The target is a bacterial reactive intermediate/imine deaminase. Its site consists mostly of loops, which offer an antibody Fv both hydrophobic side chains and exposed backbone.

Target sequence: MTTIEHLNSGKILPSTLPFSEAVKVGDTIYLSGQIGNIPGLLTLREGGIAAETGQMMENIRTSLEAHGCTMADLVKCTVFLRDMAEWASFNEVYQTYFEKGRYPARSALGSSGLAFDARVEMECIAVSPPR

Starting Fv: VH: EVQLVQSGAEVKKPGSSVKVSCKASGGNFRQSLISWVRQAPGQGLEWMGVILPFFVFADYAQKFQGRVTITADESTSTAYMELSSLRSEDTAVYYCARRPGFRESSLRLYWGQGTLVTVSS VL: NFMLTQPHSVSESPGKTVTISCTRSSGSIGDKYVQWYQQRPGSAPTTVIYRDDKRPSGVPDRFSGSIDSSSNSASLTISGLKTEDEADYYCQSYDDNGLHMVFGGGTKLTVL

Predicted structure:
């Protein structure tokens, strides 16, 4: 029997917003898109794409850890950029969060705009490891 | 330039409702938060609730839950606050306050001029 | 939830310095940024400090804000007091989720 759990840590964004932080289906965790907001504030980290990417990656780490996973459990990331000209700067920060040779699958694309006027948003899929 | 212009003063009877408007200019209305704050005569500022127009999402102070409805119309860049079942203690100046974005610099709020609502028999 | 506590009133002479405190009852004051508003009688509030210590354009540099983590408090300091500074002052911060605004009770500043 496949279980479905709606997961909300409350650590990143208000849990009263009309979406779950994550939904777990069996061993698979689907994270909502995360942005570079200061945890517990509706405020984006200043410092441009590099600062927003760093905070976003930390927010993803925090969300994963609240639900028993780590960054190493990520299998797919989908990246939305407000401006594709910022791709290289985004990527320099992104790659520091993973071991060489163990990157998750990835798509990255430009958008016409993002929630909160963010520069970057990333949604992820994780698979819970056996212990 | 960020500006907020509110609707005019209102006199209401107990048990009725009032709806105050707040027209915003400047910046991106969708990418802002608009709070409603009231001030009874001689009293401090009291937060009532907020709307996030991008999400069509409103949240309210517990004290006003069930009596207040906050809405927004993106096409006119206008937020509304409706307070029902009015009582004399609802007599106050009602302010809208806008965060024009989600950057740290946007924590600088902009305030409407205020709308006096008087509730009397 | 939490409260922000301010002195009810303060007074000081023109040219002097006054400090208005704002103490947070629970949770860390340093986590949620503090704003300060000035309100003159019959007028809407205006922002004089945001993000703990930043002044909006047009606010004189004699207004300053600070955070004291050890007392879990914020302070608004006004140096070189002028009679036009006579107003009510409110501190404000956000709740744990960053969505709800919380105001202090307000401080009446009298310039004698």
């Amino acid at each position: 029997m496949t279980t479905i759990e709606h997961l909300n840590s409350g650590k990143i964004l208000p849990s009263t917003l009309p979406f779950s932080e994550a939904v777990k289906v069996g061993d698979t965790i689907y994270l909502s898109g995360q942005i570079g907001n200061i945890p517990g504030l509706l405020t984006l980290r200043e410092g441009g794409i590099a600062a927003e990417t760093g905070q976003m990656m930390e927010n993803i780490r925090t969300s994963l850890e609240a639900h028993g996973c780590t960054m190493a459990d990520l299998v797919k990331c989908t990246v939305f950029l407000r401006d594709m000209a910022e791709w290289a700067s985004f990527n320099e920060v992104y790659q520091t969060y993973f071991e060489k040779g163990r990157y998750p699958a990835r798509s990255a694309l430009g958008s016409s705009g993002l929630a909160f006027d963010a520069r970057v948003e990333m949604e992820c899929i994780a698979v819970s490891p056996p212990r | 330039e960020v500006q907020l212009v509110q609707s005019g003063a209102e006199v209401k009877k107990p048990g009725s409702s009032v709806k105050v408007s707040c027209k915003a200019s400047g910046g991106n209305f969708r990418q802002s938060l608009i709070s409603w704050v009231r001030q009874a005569p001689g009293q401090g500022l009291e937060w009532m609730g907020v709307i996030l127009p991008f999400f069509v999402f409103a949240d309210y102070a517990q004290k006003f839950q069930g009596r207040v409805t906050i809405t927004a119309d993106e096409s006119t860049s206008t937020a509304y606050m409706e307070l029902s079942s009015l009582r004399s203690e609802d007599t106050a100046v009602y302010y809208c306050a806008r965060r024009p974005g989600f950057r740290e610099s946007s924590l600088r709020l902009y305030w409407g001029q205020g709308t006096l609502v008087t509730v009397s028999s | 939830n939490f409260m922000l506590t301010q002195p009810h009133s303060v007074s000081e002479s023109p040219g002097k310095t006054v400090t208005i405190s704002c103490t947070r009852s629970s949770g860390s004051i340093g986590d949620k940024y503090v704003q300060w508003y000035q309100q003159r009688p019959g007028s809407a509030p205006t922002t004089v400090i945001y993000r703990d210590d930043k002044r909006p354009s047009g606010v004189p540099d004699r207004f300053s804000g600070s955070i004291d983590s050890s007392s879990n408090s914020a302070s608004l300091t006004i140096s070189g007091l002028k009679t036009e500074d006579e107003a009510d002052y409110y501190c404000q911060s956000y709740d744990d989720n960053g969505l709800h605004m919380v105001f202090g009770g307000g401080t009446k500043l009298t310039v004698l």

All structures and binding outcomes here are computational estimates, and none has been measured. H: and L: mark the Fv's heavy and light chains, and unprefixed residues belong to the target. Numbering is sequential along each chain, without an antibody numbering scheme. Each round modifies the best design so far, called the reference.

## Round 1: L:D31A

L:D31, in CDR-L1, only grazes L41. Versus the reference, L:D31A is predicted to bind about equally well and is not kept. Alanine makes no lasting contact, so this side chain probably matters little.

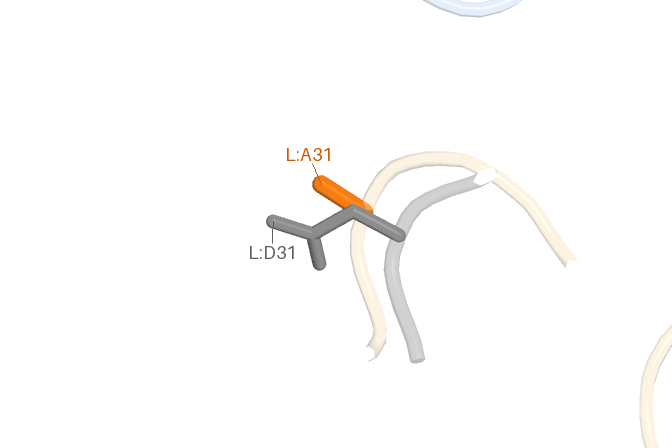
L:D31A, with the old side chain gray and the new one orange; target residues, blue in close-ups, are too distant to appear here. These views use one predicted model apiece and draw its polar contacts as dashes; only those that persist from model to model count as bonds in the text.

## Round 2: L:K32R

Next along the loop, L:K32 hydrogen-bonds to the G40 backbone and rests against L41. L:K32R improves predicted affinity and becomes the reference.

Arginine keeps the bond and leans on G40 instead. H:R99 settles against L42 but loses its bond to T43, while H:L107 meets T43. The benefit may come from this rearrangement, though no single contact explains it.

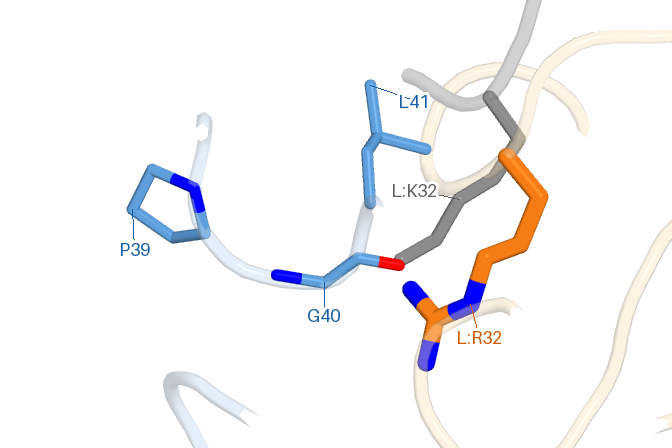
L:K32R beside target P39, G40 and L41.

## Round 3: L:N97S

L:N97, in CDR-L3, hydrogen-bonds to the backbone of G10 and L13 and lies against L13, P14 and G40. For the L:N97S variant, predicted affinity falls relative to the reference, so asparagine stays.

Serine only brushes P14 and G40. It is probably too short to reach the backbone groups that the amide engages.

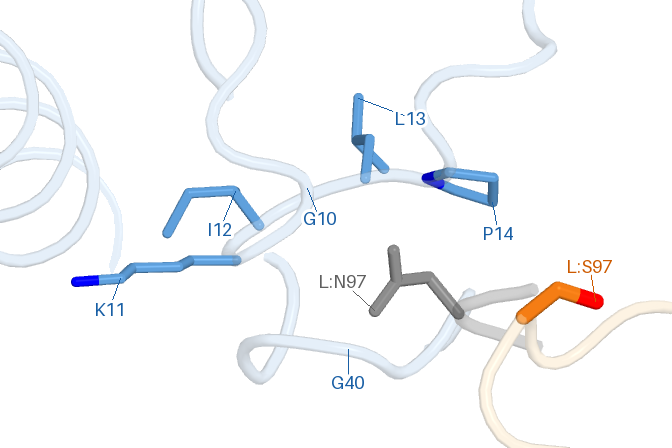
L:N97S with target G10 through P14 and G40.

## Round 4: H:Q31H + H:F54H + L:G98D

H:Q31 (CDR-H1) hydrogen-bonds to the backbone of L114, F116 and D117. H:F54 (CDR-H2) covers A115, and L:G98 (CDR-L3) skims G40 and L42. Versus the reference, the combination is predicted to bind worse and is dropped.

H:H31 touches D117 without those bonds, and H:H54 hardly reaches A115. L:D98 gains contact with L41 and L42, including a bond to the L42 backbone. The heavy-chain losses plausibly outweigh this gain, although no edit is isolated.

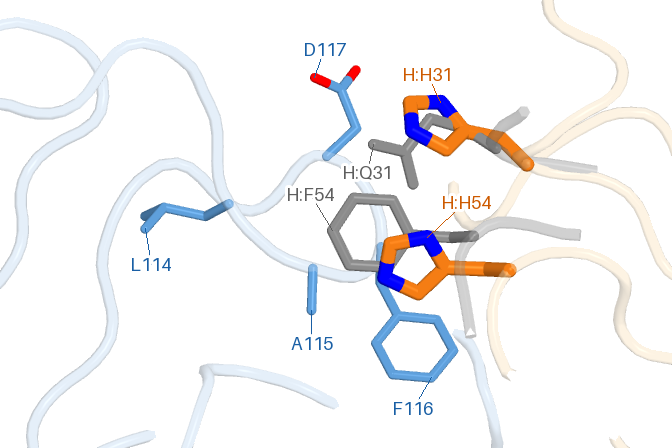
H:Q31H + H:F54H beside target L114, A115, F116 and D117.

## Round 5: H:F57N + H:F102V + L:R32D

H:F57 (CDR-H2) lies across T16, L17 and P18. H:F102 (CDR-H3) contacts L42 and F116 and forms a backbone-to-backbone hydrogen bond with L44, while L:R32 bonds to G40. These edits leave predicted affinity about as is, and the reference stands.

H:N57 retains only P18, H:V102 keeps its predecessor's contacts and adds packing against L44, and L:D32 shifts to L41. New contacts elsewhere, with S15, T16 and F116, may offset the losses.

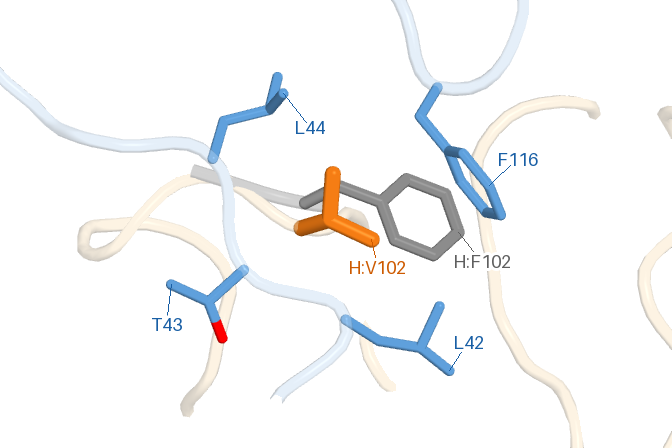
H:F102V with target L42, T43, L44 and F116.

## Round 6: L:L99N

L:L99, in CDR-L3, sits against P14 and L42. With L:N99 in its place, computed affinity falls, and the edit is discarded.

Asparagine scarcely meets either residue. It is close to leucine in size but polar, which suggests that this patch needs a hydrophobic partner.

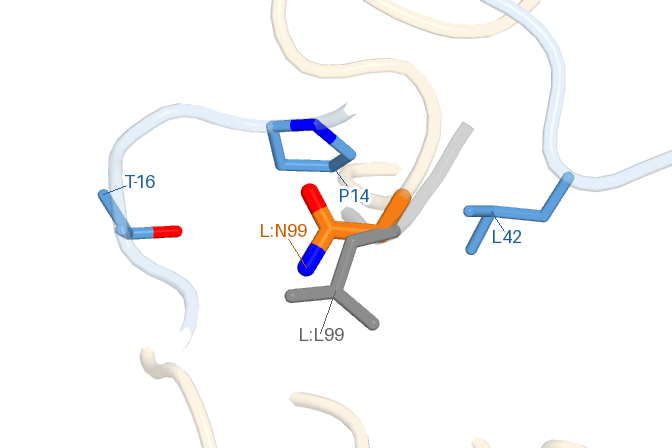
L:L99N near target P14, T16 and L42.

## Round 7: H:L107Y

H:L107, in CDR-H3, rests on T43. Versus the reference, H:L107Y is predicted to bind better and is carried forward.

Tyrosine only grazes L41 and T43, so its own contacts do not explain the gain. The effect may be indirect: H:R99 regains its bond to T43 while losing its packing against L42, L:D96 bonds to S15, and L:N97 reaches I12.

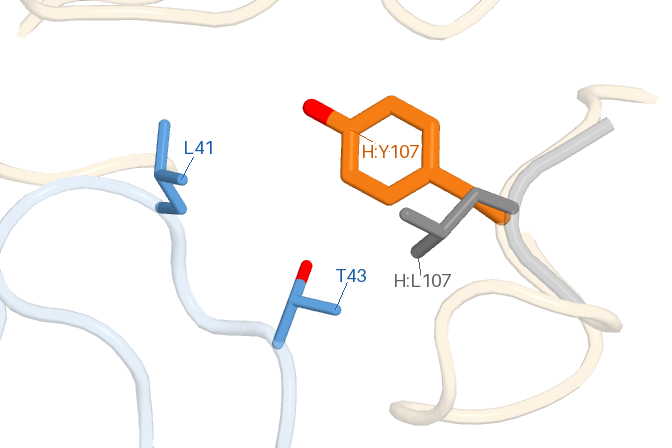
H:L107Y beside target L41 and T43.

## Round 8: H:P100V + H:E104A + L:L99F

In CDR-H3, H:P100 has no stable target contact. H:E104 touches T43 and makes a backbone hydrogen bond to E46, with the two negative charges close together. L:L99 contacts P14. Together the edits weaken predicted affinity and are not kept.

H:V100 also lacks a stable contact. H:A104 removes the charge clash but loses the bond, and L:F99 touches both P14 and L42. Further away, bonds from H:Q31 to D117 and H:D59 to T16 disappear, perhaps because the fit shifts. No single edit can be blamed.

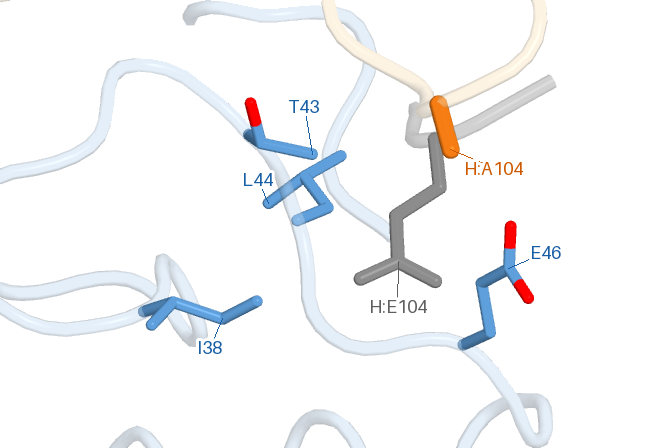
H:E104A with target I38, T43, L44 and E46.

## Round 9: H:L52Y + H:E104A + L:G98P

H:L52 (CDR-H2) just reaches L17, H:E104 sits by T43 and E46, and L:G98 skims G40 and L42. For this variant, predicted affinity rises, making it the new reference.

H:Y52 lies against F116 and bonds to its backbone. H:A104 keeps the backbone bond to E46 without the repulsion, and L:P98 fits against P14, G40 and L42. H:Y107 now bonds to T43, while L:R32 leaves G40. Added packing and charge relief may both help, but their shares are unknown.

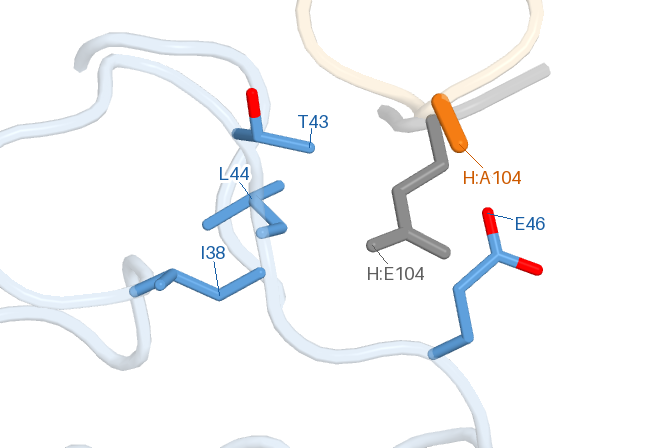
H:E104A beside target I38, T43, L44 and E46.

## Round 10: H:F102Y + L:R32K + L:L99Y

H:F102 contacts L42, L44 and F116, L:R32 rests on L41, and L:L99 meets P14 and L42. Versus the reference, this set is predicted to bind far worse and is dropped.

Both tyrosines keep the old contacts, L:Y99 adds L17, and L:K32 bonds to the G40 backbone. However, CDR-H2 loses contacts with T16 and L17. Larger, hydroxyl-bearing side chains around hydrophobic L42 may displace neighbouring loops, though the edits are not separated.

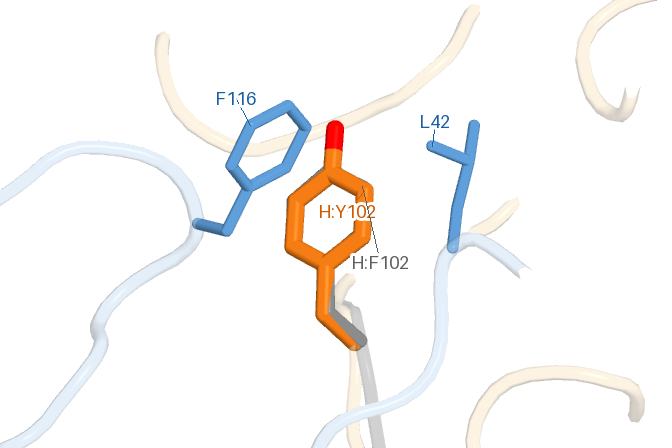
H:F102Y with target L42 and F116.

## Round 11: L:R32H

L:R32 lies against L41. L:R32H leaves modelled affinity essentially unchanged, and arginine stays.

Histidine only brushes G40 and L41. With the G40 bond already absent from the reference, this position appears to contribute little by now.

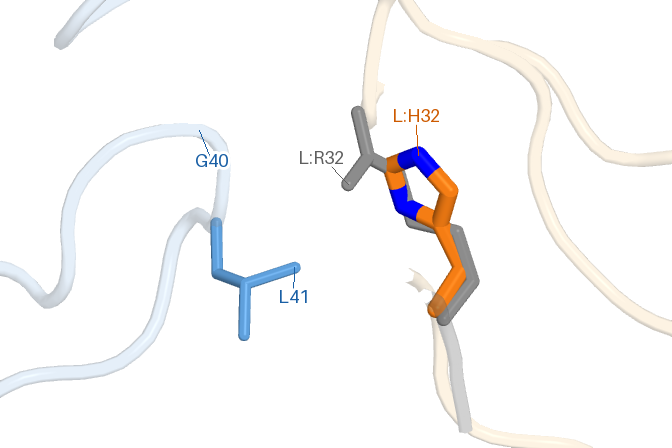
L:R32H near target G40 and L41.

## Round 12: H:Y52L + H:A104E + H:Y107N

H:Y52 and H:Y107 each combine packing with a hydrogen bond, to F116 and T43 respectively, and H:A104 has its backbone bond to E46. For this variant, predicted affinity falls steeply, so the reference stands.

H:L52 loses F116, H:E104 restores the like-charge pairing with E46, and H:N107 bonds to T43 without packing there. Undoing two round 9 edits and removing a further ring probably costs both fit and charge compatibility.

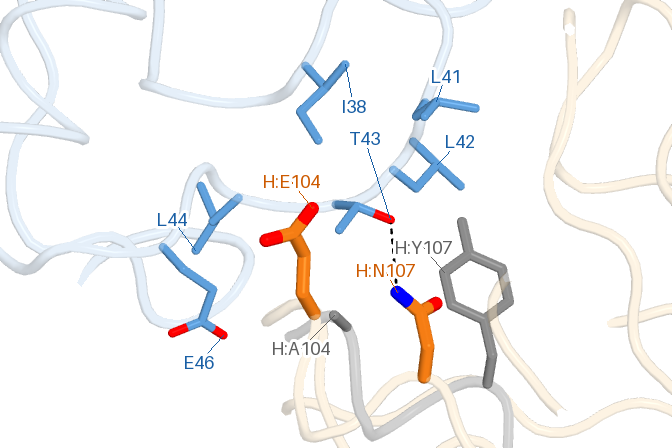
H:A104E + H:Y107N with target I38, L41 through L44 and E46.

## Round 13: H:L33W + L:Y33L + L:N97D

H:L33 (CDR-H1) grazes L42, and L:Y33 (CDR-L1) grazes L41. L:N97 now touches P14 and bonds to T16. Versus the reference, the trio is predicted to bind much worse and is discarded.

H:W33 reaches L42 and F116, L:L33 has no lasting contact, and L:D97 keeps T16 but leaves P14. Other contacts with T16, L17 and T43 are lost. Crowding by tryptophan or the new charge could be responsible, but the cause is unresolved.

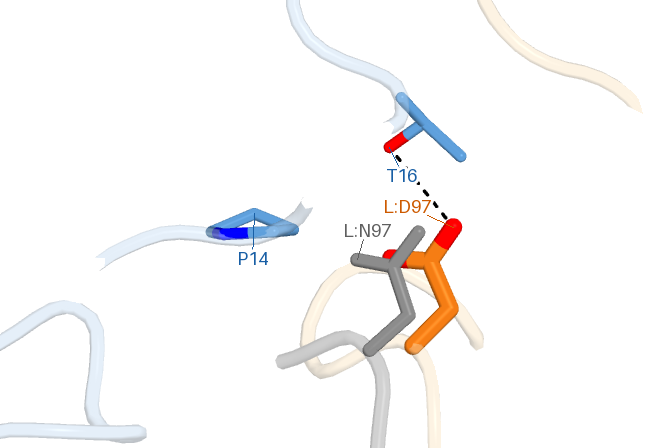
L:N97D beside target P14 and T16.

## Round 14: H:F102L

H:F102 sits against L42 and F116, its backbone paired with that of L44. H:F102L weakens predicted affinity, so phenylalanine stays.

Leucine keeps these contacts and adds packing against L44, but H:F55 loses L17 and H:D59 loses its bond to T16. The ring may help position the wider interface. If so, the accompanying edits in round 5 may have masked a similar cost for valine.

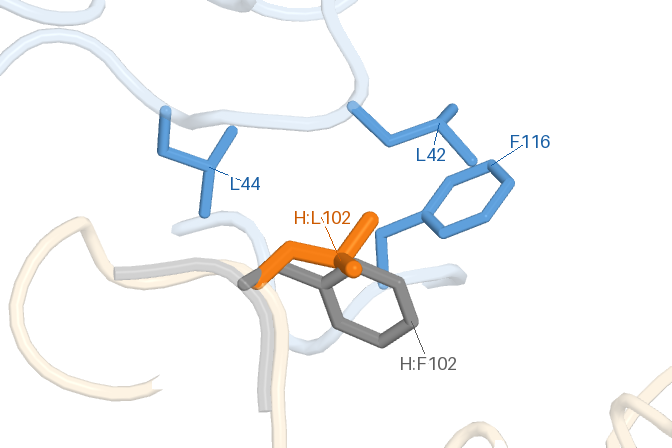
H:F102L with target L42, L44 and F116.

## Round 15: H:R103T

H:R103, in CDR-H3, touches L44, forms a salt bridge with E52 and bonds to the D117 backbone, while lying near the positive R82 and R119. For the H:R103T variant, predicted affinity stays about level, and the edit is not kept.

Threonine merely brushes T43. Relief from repulsion may roughly cancel the lost attractions.

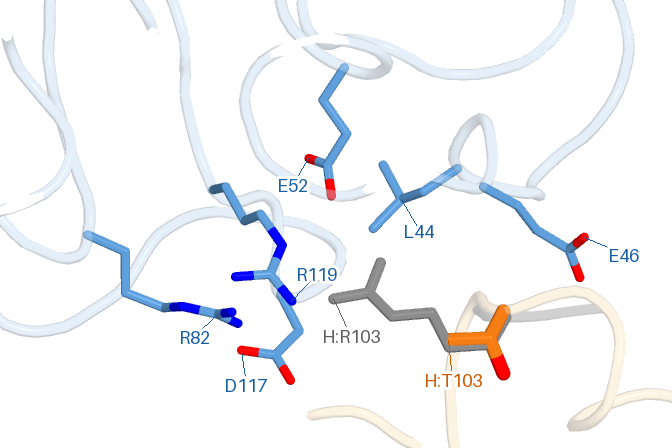
H:R103T with target L44, E46, E52, R82, D117 and R119.

## The resulting design

The best design is the round 9 reference, carrying H:L52Y + H:E104A + H:L107Y + L:K32R + L:G98P. It is predicted to bind far better than the start.

Final Fv: VH: EVQLVQSGAEVKKPGSSVKVSCKASGGNFRQSLISWVRQAPGQGLEWMGVIYPFFVFADYAQKFQGRVTITADESTSTAYMELSSLRSEDTAVYYCARRPGFRASSYRLYWGQGTLVTVSS VL: NFMLTQPHSVSESPGKTVTISCTRSSGSIGDRYVQWYQQRPGSAPTTVIYRDDKRPSGVPDRFSGSIDSSSNSASLTISGLKTEDEADYYCQSYDDNPLHMVFGGGTKLTVL

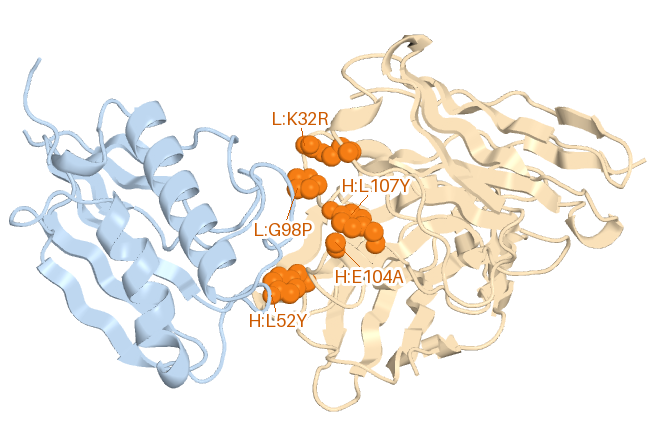
The whole final complex, with the target pale blue, the binder pale orange and side chains that differ from the start as orange spheres.

## What the predictions favor

The predictions favor close hydrophobic cover over P14, L42 and F116. Single edits support phenylalanine at H:102 and leucine at L:99, and also tyrosine at H:107 beside T43. Tyrosine at H:52, proline at L:98 and alanine at H:104 are supported only as a group. H:F54, H:F55 and H:F57 extend the cover over the loops around L17 and A115.

Exposed target backbone appears to suit amides with enough reach, namely asparagine at L:97 and, less certainly, glutamine at H:31. L:31, H:103 and, in the later designs, L:32 tolerate the changes tried alone.

The predictions argue against shortening L:97, making L:99 polar or replacing the H:102 ring with leucine. More tentatively, they also disfavor an acidic side chain beside E46 and larger aromatics crowded around L42.